Tuning a nanobody against a HicB family antitoxin

The most distinctive residue at this site is a tyrosine, the lone aromatic side chain on a surface rich in acidic and small residues. It sits on a helix beside a stretch of strand in the target, a HicB family antitoxin from a type II toxin-antitoxin system. The structures and effects described here all come from modelling, and none has been checked at the bench.

Target sequence: MPKQLHLDVVITKEESKYVSWCPQLDVASCGDSLEEARENLKEAVELYLEDKDAKILHPVTSITLTSIEVKSP

Starting nanobody: QVQLVESGGGLVQAGGSLRLSCAASGRTSSIYAMGWFRQAPGKERESVAAIDWVDGETHYADSVKGRFTISRDNSKNTVYLQMNSLKPEDTAVYYCAAAVGAVNGRDYLYAYWGQGTQVTVSS

In silico complex, binder last:
Amino acid sequence: MPKQLHLDVVITKEESKYVSWCPQLDVASCGDSLEEARENLKEAVELYLEDKDAKILHPVTSITLTSIEVKSP
Amino acid sequence: QVQLVESGGGLVQAGGSLRLSCAASGRTSSIYAMGWFRQAPGKERESVAAIDWVDGETHYADSVKGRFTISRDNSKNTVYLQMNSLKPEDTAVYYCAAAVGAVNGRDYLYAYWGQGTQVTVSS
């Protein structure tokens, strides 16, 4: 049985596309809807993990969405 | 479940031009980027050009910068490679490829490949 990995997904709307991102692997994908972007990321991650050199670069222990204010040049 | 069909290869004299086309069909909403690769006899396949489907940015191998241009058709899932000022060193089988994602923001994950089209540049 293949091992199941539980990975996190962050999705943003960018212009006309949804962009999906897996922080644990730094893999990104996209789609025309939230659900498509999520499913397309699954495909991209599974392809990446077939590479024998693929590794989780940094264990992610938590994900927090927050904000900062910065000066713009 | 993306199918890619290349066209436009052929024989051309050095200094000449060719335009390659690649039409994508099937589940094209999964395309993150499209690219062109080439493989000369006895050499490893190398990336030539890529266009990001999300932001439209283009990337080129140093050996083709200024001579080759990748572009996308607004109304179709088709990419083109305009090859100008061709050299004998450009002789190769050219492959279209479609990526379903990217690693580290720059390493495209190419999942689908065309069968290739021969480009031959005579001196």

Numbering runs sequentially along each chain, without an antibody scheme. At the start, the binder's CDR3 makes backbone hydrogen bonds with target Asp26, Ala28 and Ser29 and rests against the helix carrying Glu43, Ala44 and Tyr48. From CDR1, Arg27 bonds to target Asn40 and Glu43, while the binder's Ser29 bonds to target Glu36 and Asn40. Each design is made from the best so far, which I call the reference, and compared with it.

1. A102W+N104K is predicted to weaken binding. These CDR3 positions pair backbone to backbone with target Ala28 and Asp26, and the pairing survives. Lys104 adds side-chain contact with Asp26, and binder Arg106 gains a salt bridge to target Asp51, but the tryptophan finds no new packing. The contacts don't explain the loss, and neither mutation can be blamed alone. The starting nanobody remains the reference.

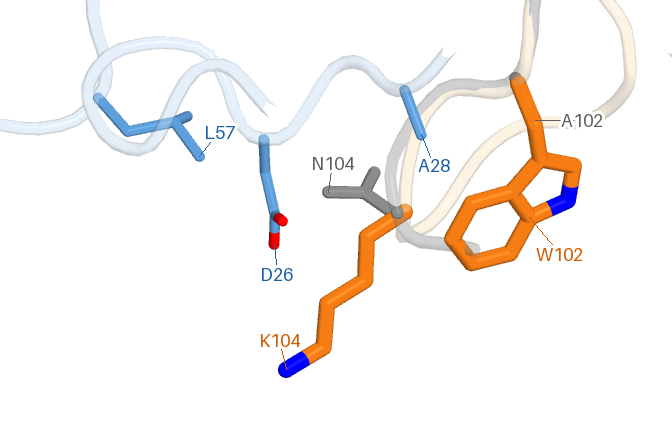
A102W+N104K near target Asp26, Ala28 and Leu57, with old side chains in gray, new ones in orange and target residues in blue. In every panel, a dashed line is a polar contact in that particular model; the discussion ignores those that don't recur across predictions.

2. Where M34V is made, the binder's predicted affinity is essentially preserved. This CDR1 position has no lasting contact with the target as either methionine or valine, which probably explains why a smaller hydrophobic side chain matters so little. The mutation is not carried forward.

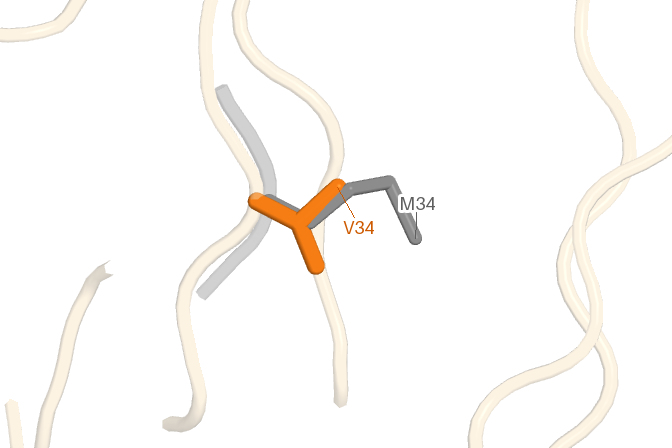
M34V, with no target residue close enough to be drawn.

3. The A102W+Y110Q variant shows poorer binding in the model. Trp102 again keeps the backbone bond to target Ala28 and adds nothing, while CDR3 position 110 only grazes target Leu47 as tyrosine or glutamine. Tryptophan is common to this design and design 1, so its bulk is a suspect, but it is never tried alone. Both mutations are dropped.

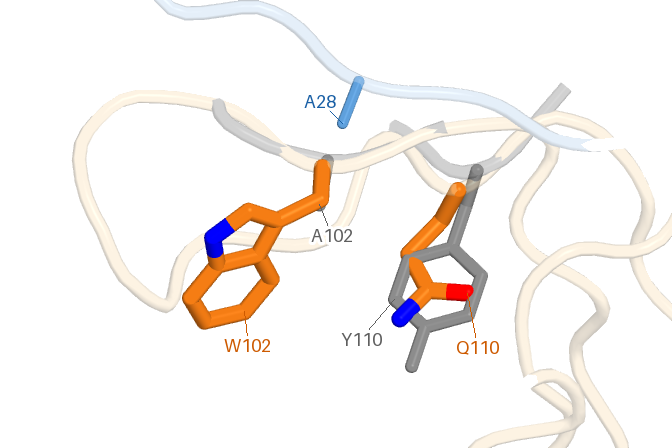
A102W+Y110Q, shown with target Ala28.

4. Once V100R is made, the predicted interaction with the target is undermined. Val100 in CDR3 bonds through its backbone to target Ser29 and lies against Glu43 and Ala44 on the helix. Arginine keeps the backbone bond and forms a salt bridge with Glu43, but gives up Ala44, and binder Tyr112 loses its hydrogen bond to Glu43. My inference is that nonpolar coverage of the helix is worth more here than an added charge pair. Valine stays.

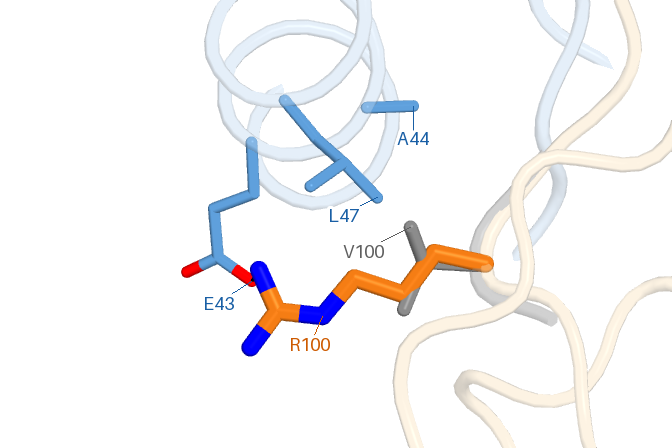
V100R beside target Glu43, Ala44 and Leu47.

5. The binder bearing Y32K is predicted to underperform the reference by a wide margin. Tyr32 in CDR1 lies across target Ala28, Ser29 and Cys30, small strand residues that a flat ring can cover well. With lysine, the model cannot place the binder reliably, so there are no new contacts to read. A flexible, charged chain is plausibly a poor substitute for that ring, and the tyrosine is kept.

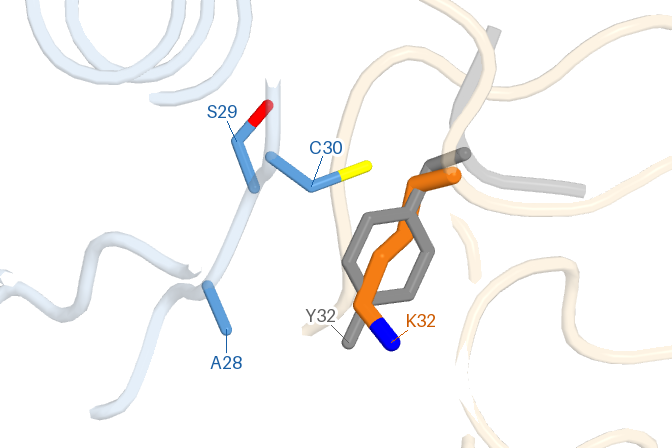
Y32K alongside target Ala28, Ser29 and Cys30.

6. L109Y on the binder sends predicted binding down relative to the reference. Leu109 in CDR3 nestles against target Ala44 and Tyr48, one helical turn apart. The tyrosine version gives no dependable structure, so I can only suggest that a long, rigid ring suits this spot less well than a compact aliphatic group. The reference is unchanged.

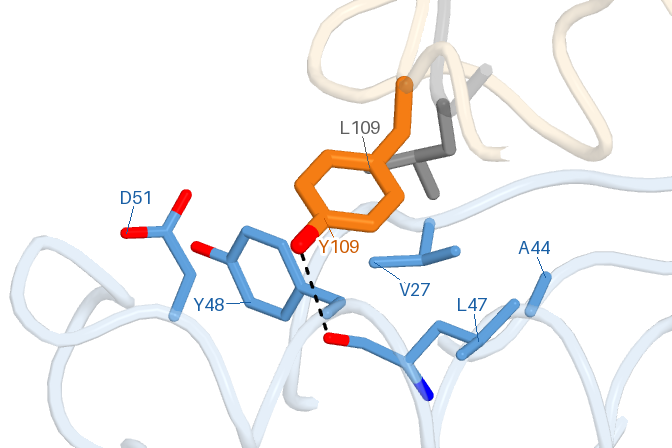
L109Y among target Val27, Ala44, Leu47, Tyr48 and Asp51.

7. Y32F+A102F is expected to weaken binding. Phe32 covers target Ala28, Ser29 and Cys30 just as the tyrosine does, and Phe102 holds the backbone bond to Ala28 without extra packing. Binder Asn104 even gains a further hydrogen bond and closer contact with target Asp26. Nothing in these contacts accounts for the decline, which could come from the missing hydroxyl, the ring at 102 or both. Neither mutation is kept.

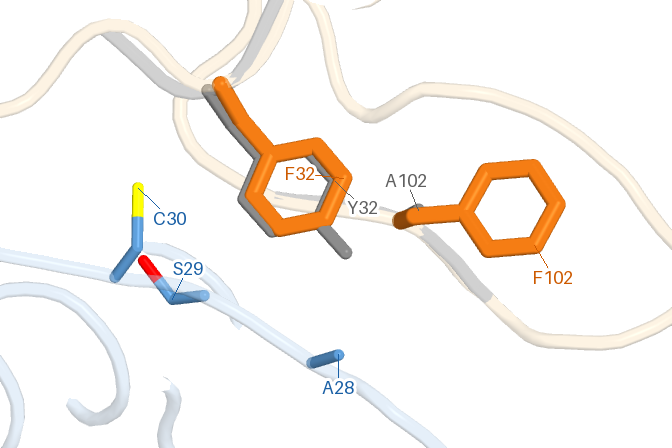
Y32F+A102F with target Ala28, Ser29 and Cys30.

8. Where G101I is made, modelled affinity slips. Gly101 in CDR3 only brushes target Ala28, Ser29 and Ala44, where strand meets helix, and the isoleucine version cannot be positioned with confidence. Light contact need not mean spare room: glycine may let the loop lie close to the target, or adopt a backbone shape that a branched residue resists. Glycine stays.

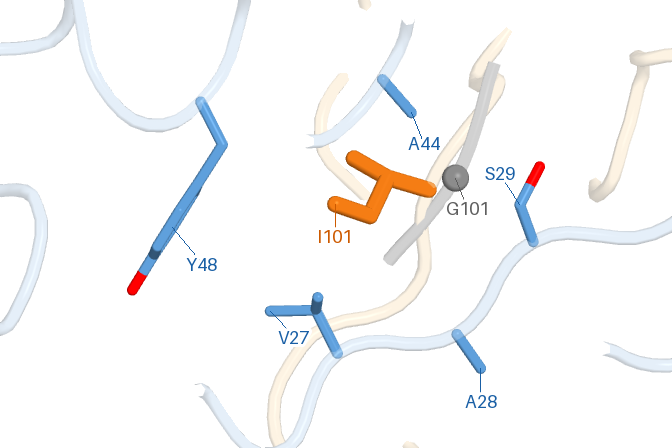
G101I amid target Val27, Ala28, Ser29, Ala44 and Tyr48.

9. The V103L variant shows poorer predicted binding. Valine and leucine at this CDR3 position each lean on target Tyr48, so the contacts offer no explanation. One possibility is that valine, which branches close to the backbone, better supports the extended stretch pairing with the target strand. The reference keeps Val103.

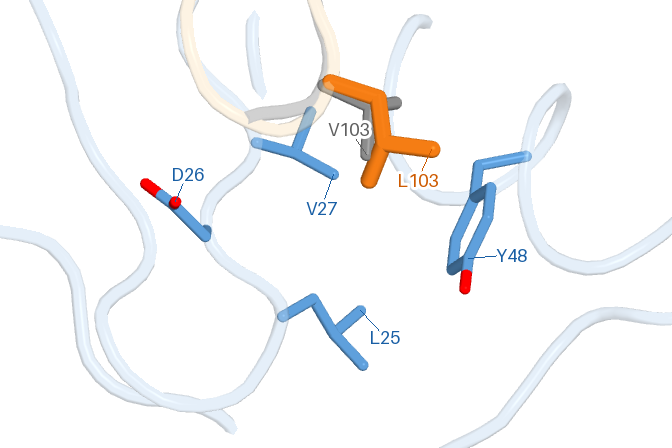
V103L near target Leu25, Asp26, Val27 and Tyr48.

10. Once G101E+L109I is made, the modelled interaction is severely undermined. No trustworthy arrangement emerges to replace the glycine's close approach to the target strand or the leucine's contact with target Ala44 and Tyr48. A carboxylate in a largely nonpolar spot seems the harsher change, but isoleucine also reshapes a side chain facing the helix, and this design cannot separate the two. Both are discarded.

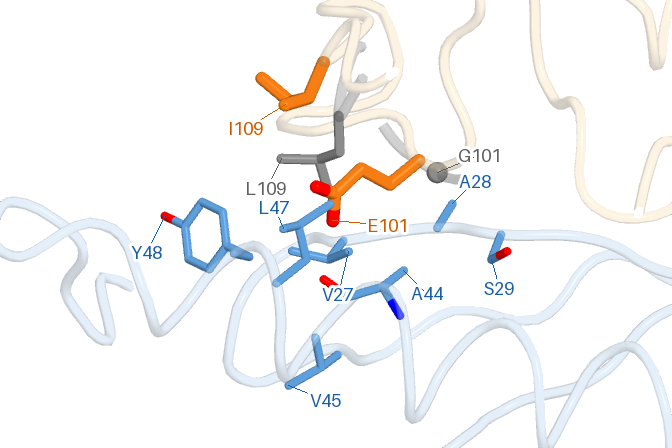
G101E+L109I with target Val27, Ala28, Ser29, Ala44, Leu47 and Tyr48.

11. The binder bearing V103I+L109K is computed to fall far short of the reference. Both original residues touch target Tyr48, and with both replaced the binder's placement is too uncertain to interpret. A charge in place of Leu109 could well spoil this hydrophobic cluster, though the larger residue at 103 may contribute. The starting nanobody is still the reference.

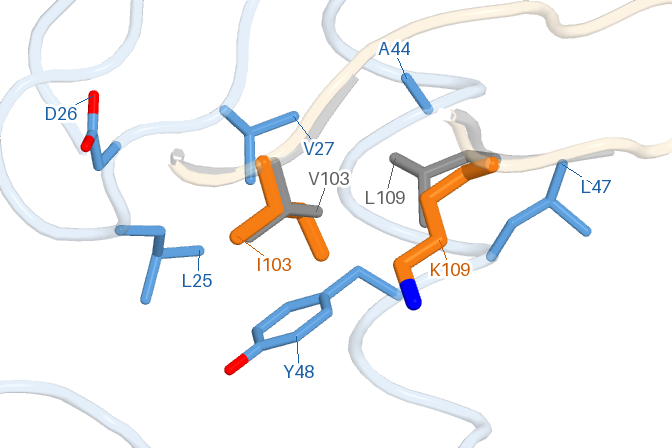
V103I+L109K near target Leu25, Asp26, Val27, Ala44, Leu47 and Tyr48.

12. E57S+V100I on the binder brings predicted binding up relative to the reference. Ile100 retains the valine's backbone bond to target Ser29 and its contact with Glu43 and Ala44, and now reaches Leu47. The binder's own Ser29 also gains a backbone hydrogen bond to target Lys17. Position 57 in CDR2 makes no persistent contact before or after, although removing a negative charge could help near an acidic target. Wider nonpolar coverage at 100 would fit the arginine result, but the credit belongs to the pair, which is carried forward as the new reference.

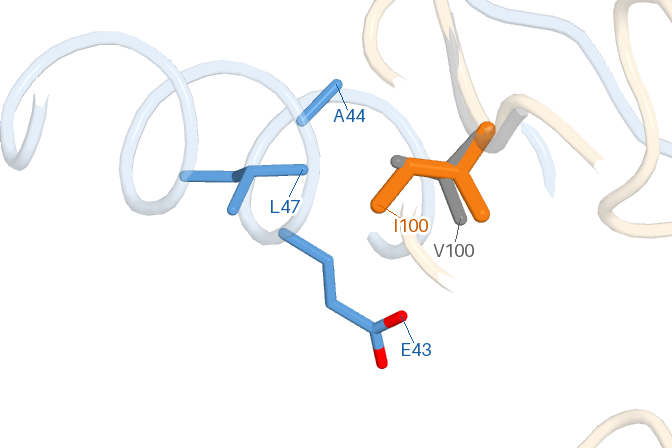
The V100I mutation beside target Glu43, Ala44 and Leu47.

13. G101E is predicted to weaken binding sharply. The glutamate presses against target Ala44, which glycine barely reaches, while binder Ile100 loses target Leu47 and binder Leu109 loses Ala44. It appears to wedge into the interface and displace its hydrophobic neighbors. Since isoleucine also fares poorly here, size is probably part of the trouble along with charge. Gly101 is retained.

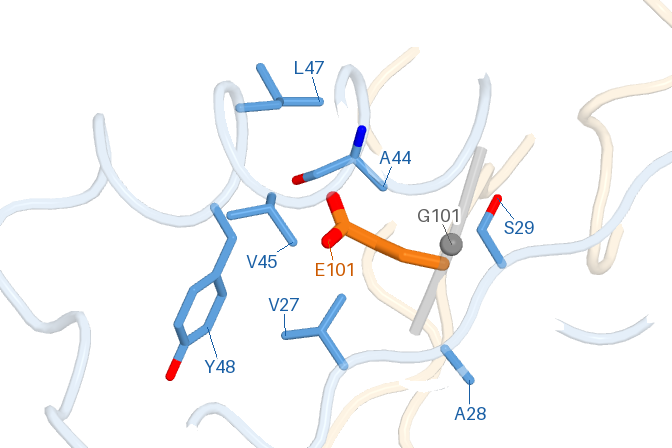
G101E surrounded by target Val27, Ala28, Ser29, Ala44, Leu47 and Tyr48.

14. Where A102I is made, predicted affinity climbs. Isoleucine preserves the backbone pairing with target Ala28 and adds side-chain packing against that residue, which alanine, tryptophan and phenylalanine do not provide. Branched aliphatic residues favor strand conformations, so it may steady the pairing while covering the small methyl group opposite. As the only mutation, it earns the credit and joins E57S+V100I in the reference.

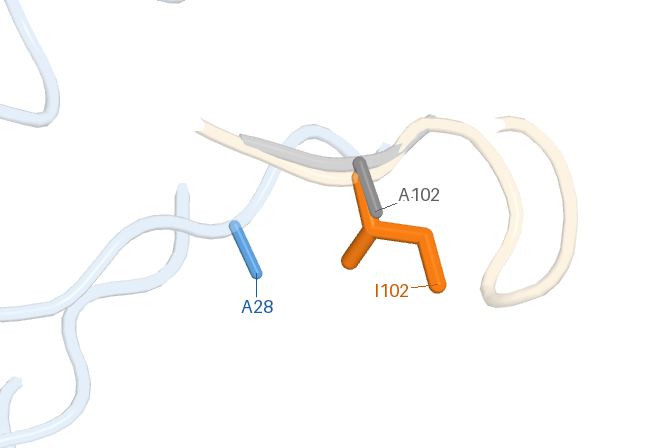
A102I next to target Ala28.

15. The I31V+L109Y variant shows much poorer computed binding. Position 31 in CDR1 skims target Lys17 and Cys30 either way. Tyr109 keeps contact with target Tyr48 but trades Ala44 for Leu47, hydrogen bonding to its backbone. Binder Tyr112 regains its bond to target Glu43, yet Ile100 loses target Leu47 and binder Ser29 loses contact with target Asp32. The ring seems to disturb the fit along the helix, consistent with design 6, though I31V may share the blame. Neither is adopted.

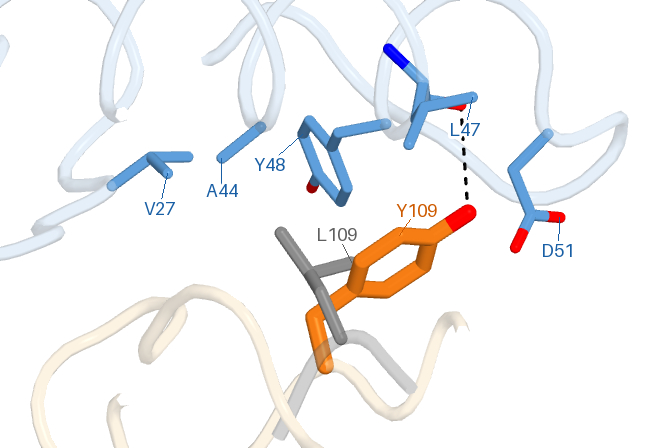
The L109Y mutation with target Val27, Ala44, Leu47, Tyr48 and Asp51.

16. Once G101R+A111H is made, the predicted interaction is badly undermined. In the reference, these small CDR3 residues make only glancing contact, Gly101 with target Ala28, Ser29 and Ala44, and Ala111 with target Leu47. The variant yields no reliable complex. Crowding at 101 would agree with the other replacements there, but the histidine's role is unresolved. The reference stands.

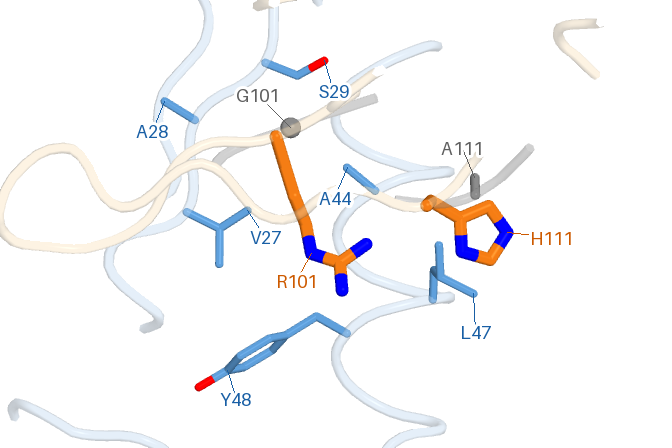
G101R+A111H near target Val27, Ala28, Ser29, Ala44, Leu47 and Tyr48.

17. The binder bearing I100V+I102A is predicted to trail the reference by a long way. Restoring the original residues leaves the backbone bonds to target Ser29 and Ala28 intact, but removes the side-chain packing against Leu47 and Ala28. The return of binder Tyr112's hydrogen bond to target Glu43 does not compensate. Ser57 is still present, so it cannot sustain the gains alone, and the isoleucines together appear to matter. Both stay.

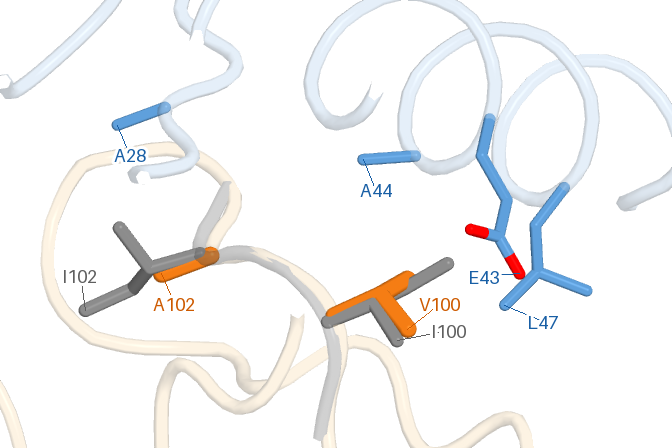
I100V+I102A with target Ala28, Glu43, Ala44 and Leu47.

The best overall is design 14, carrying E57S+V100I+A102I. It is predicted to bind far better than the starting nanobody, with moderate confidence in the modelled interface.

Final sequence: QVQLVESGGGLVQAGGSLRLSCAASGRTSSIYAMGWFRQAPGKERESVAAIDWVDGSTHYADSVKGRFTISRDNSKNTVYLQMNSLKPEDTAVYYCAAAIGIVNGRDYLYAYWGQGTQVTVSS

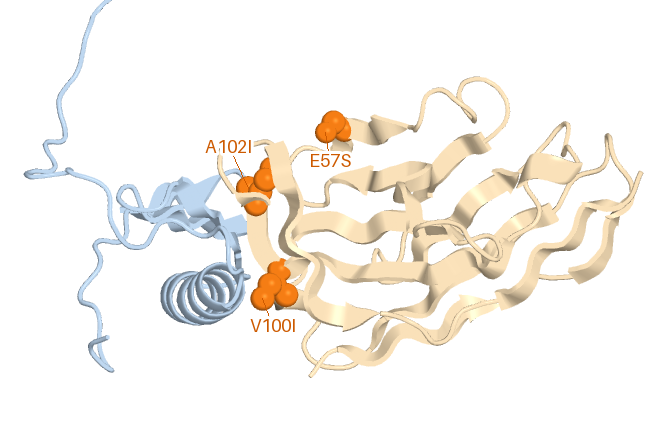
The whole final complex, with the target in pale blue, the binder in pale orange and the side chains that differ from the start as orange spheres.

For this target, the predictions favor a CDR3 that pairs its backbone with the strand at Asp26, Ala28 and Ser29 and covers the surrounding surface with medium-sized aliphatic groups. That means isoleucine at binder position 100 against target Glu43, Ala44 and Leu47, isoleucine at 102 against Ala28, valine at 103 against Val27 and Tyr48, and leucine at 109 against Ala44 and Tyr48. They also favor glycine at 101 and the Tyr32 ring over target Ala28 to Cys30. The binder's Arg27 and Ser29 supply polar links to target Glu36, Asn40 and Glu43, and its Val54 touches target Cys30, though these positions are never varied.

The predictions argue against a bulky or charged side chain at binder position 101, charge at 32 or 100, and tyrosine at 109, and more tentatively against aromatics at 102 or lysine at 109. Acidic as the target is, extra salt bridges and hydrogen bonds repeatedly turn up in designs predicted to bind less well, so avoid trading snug nonpolar packing for them.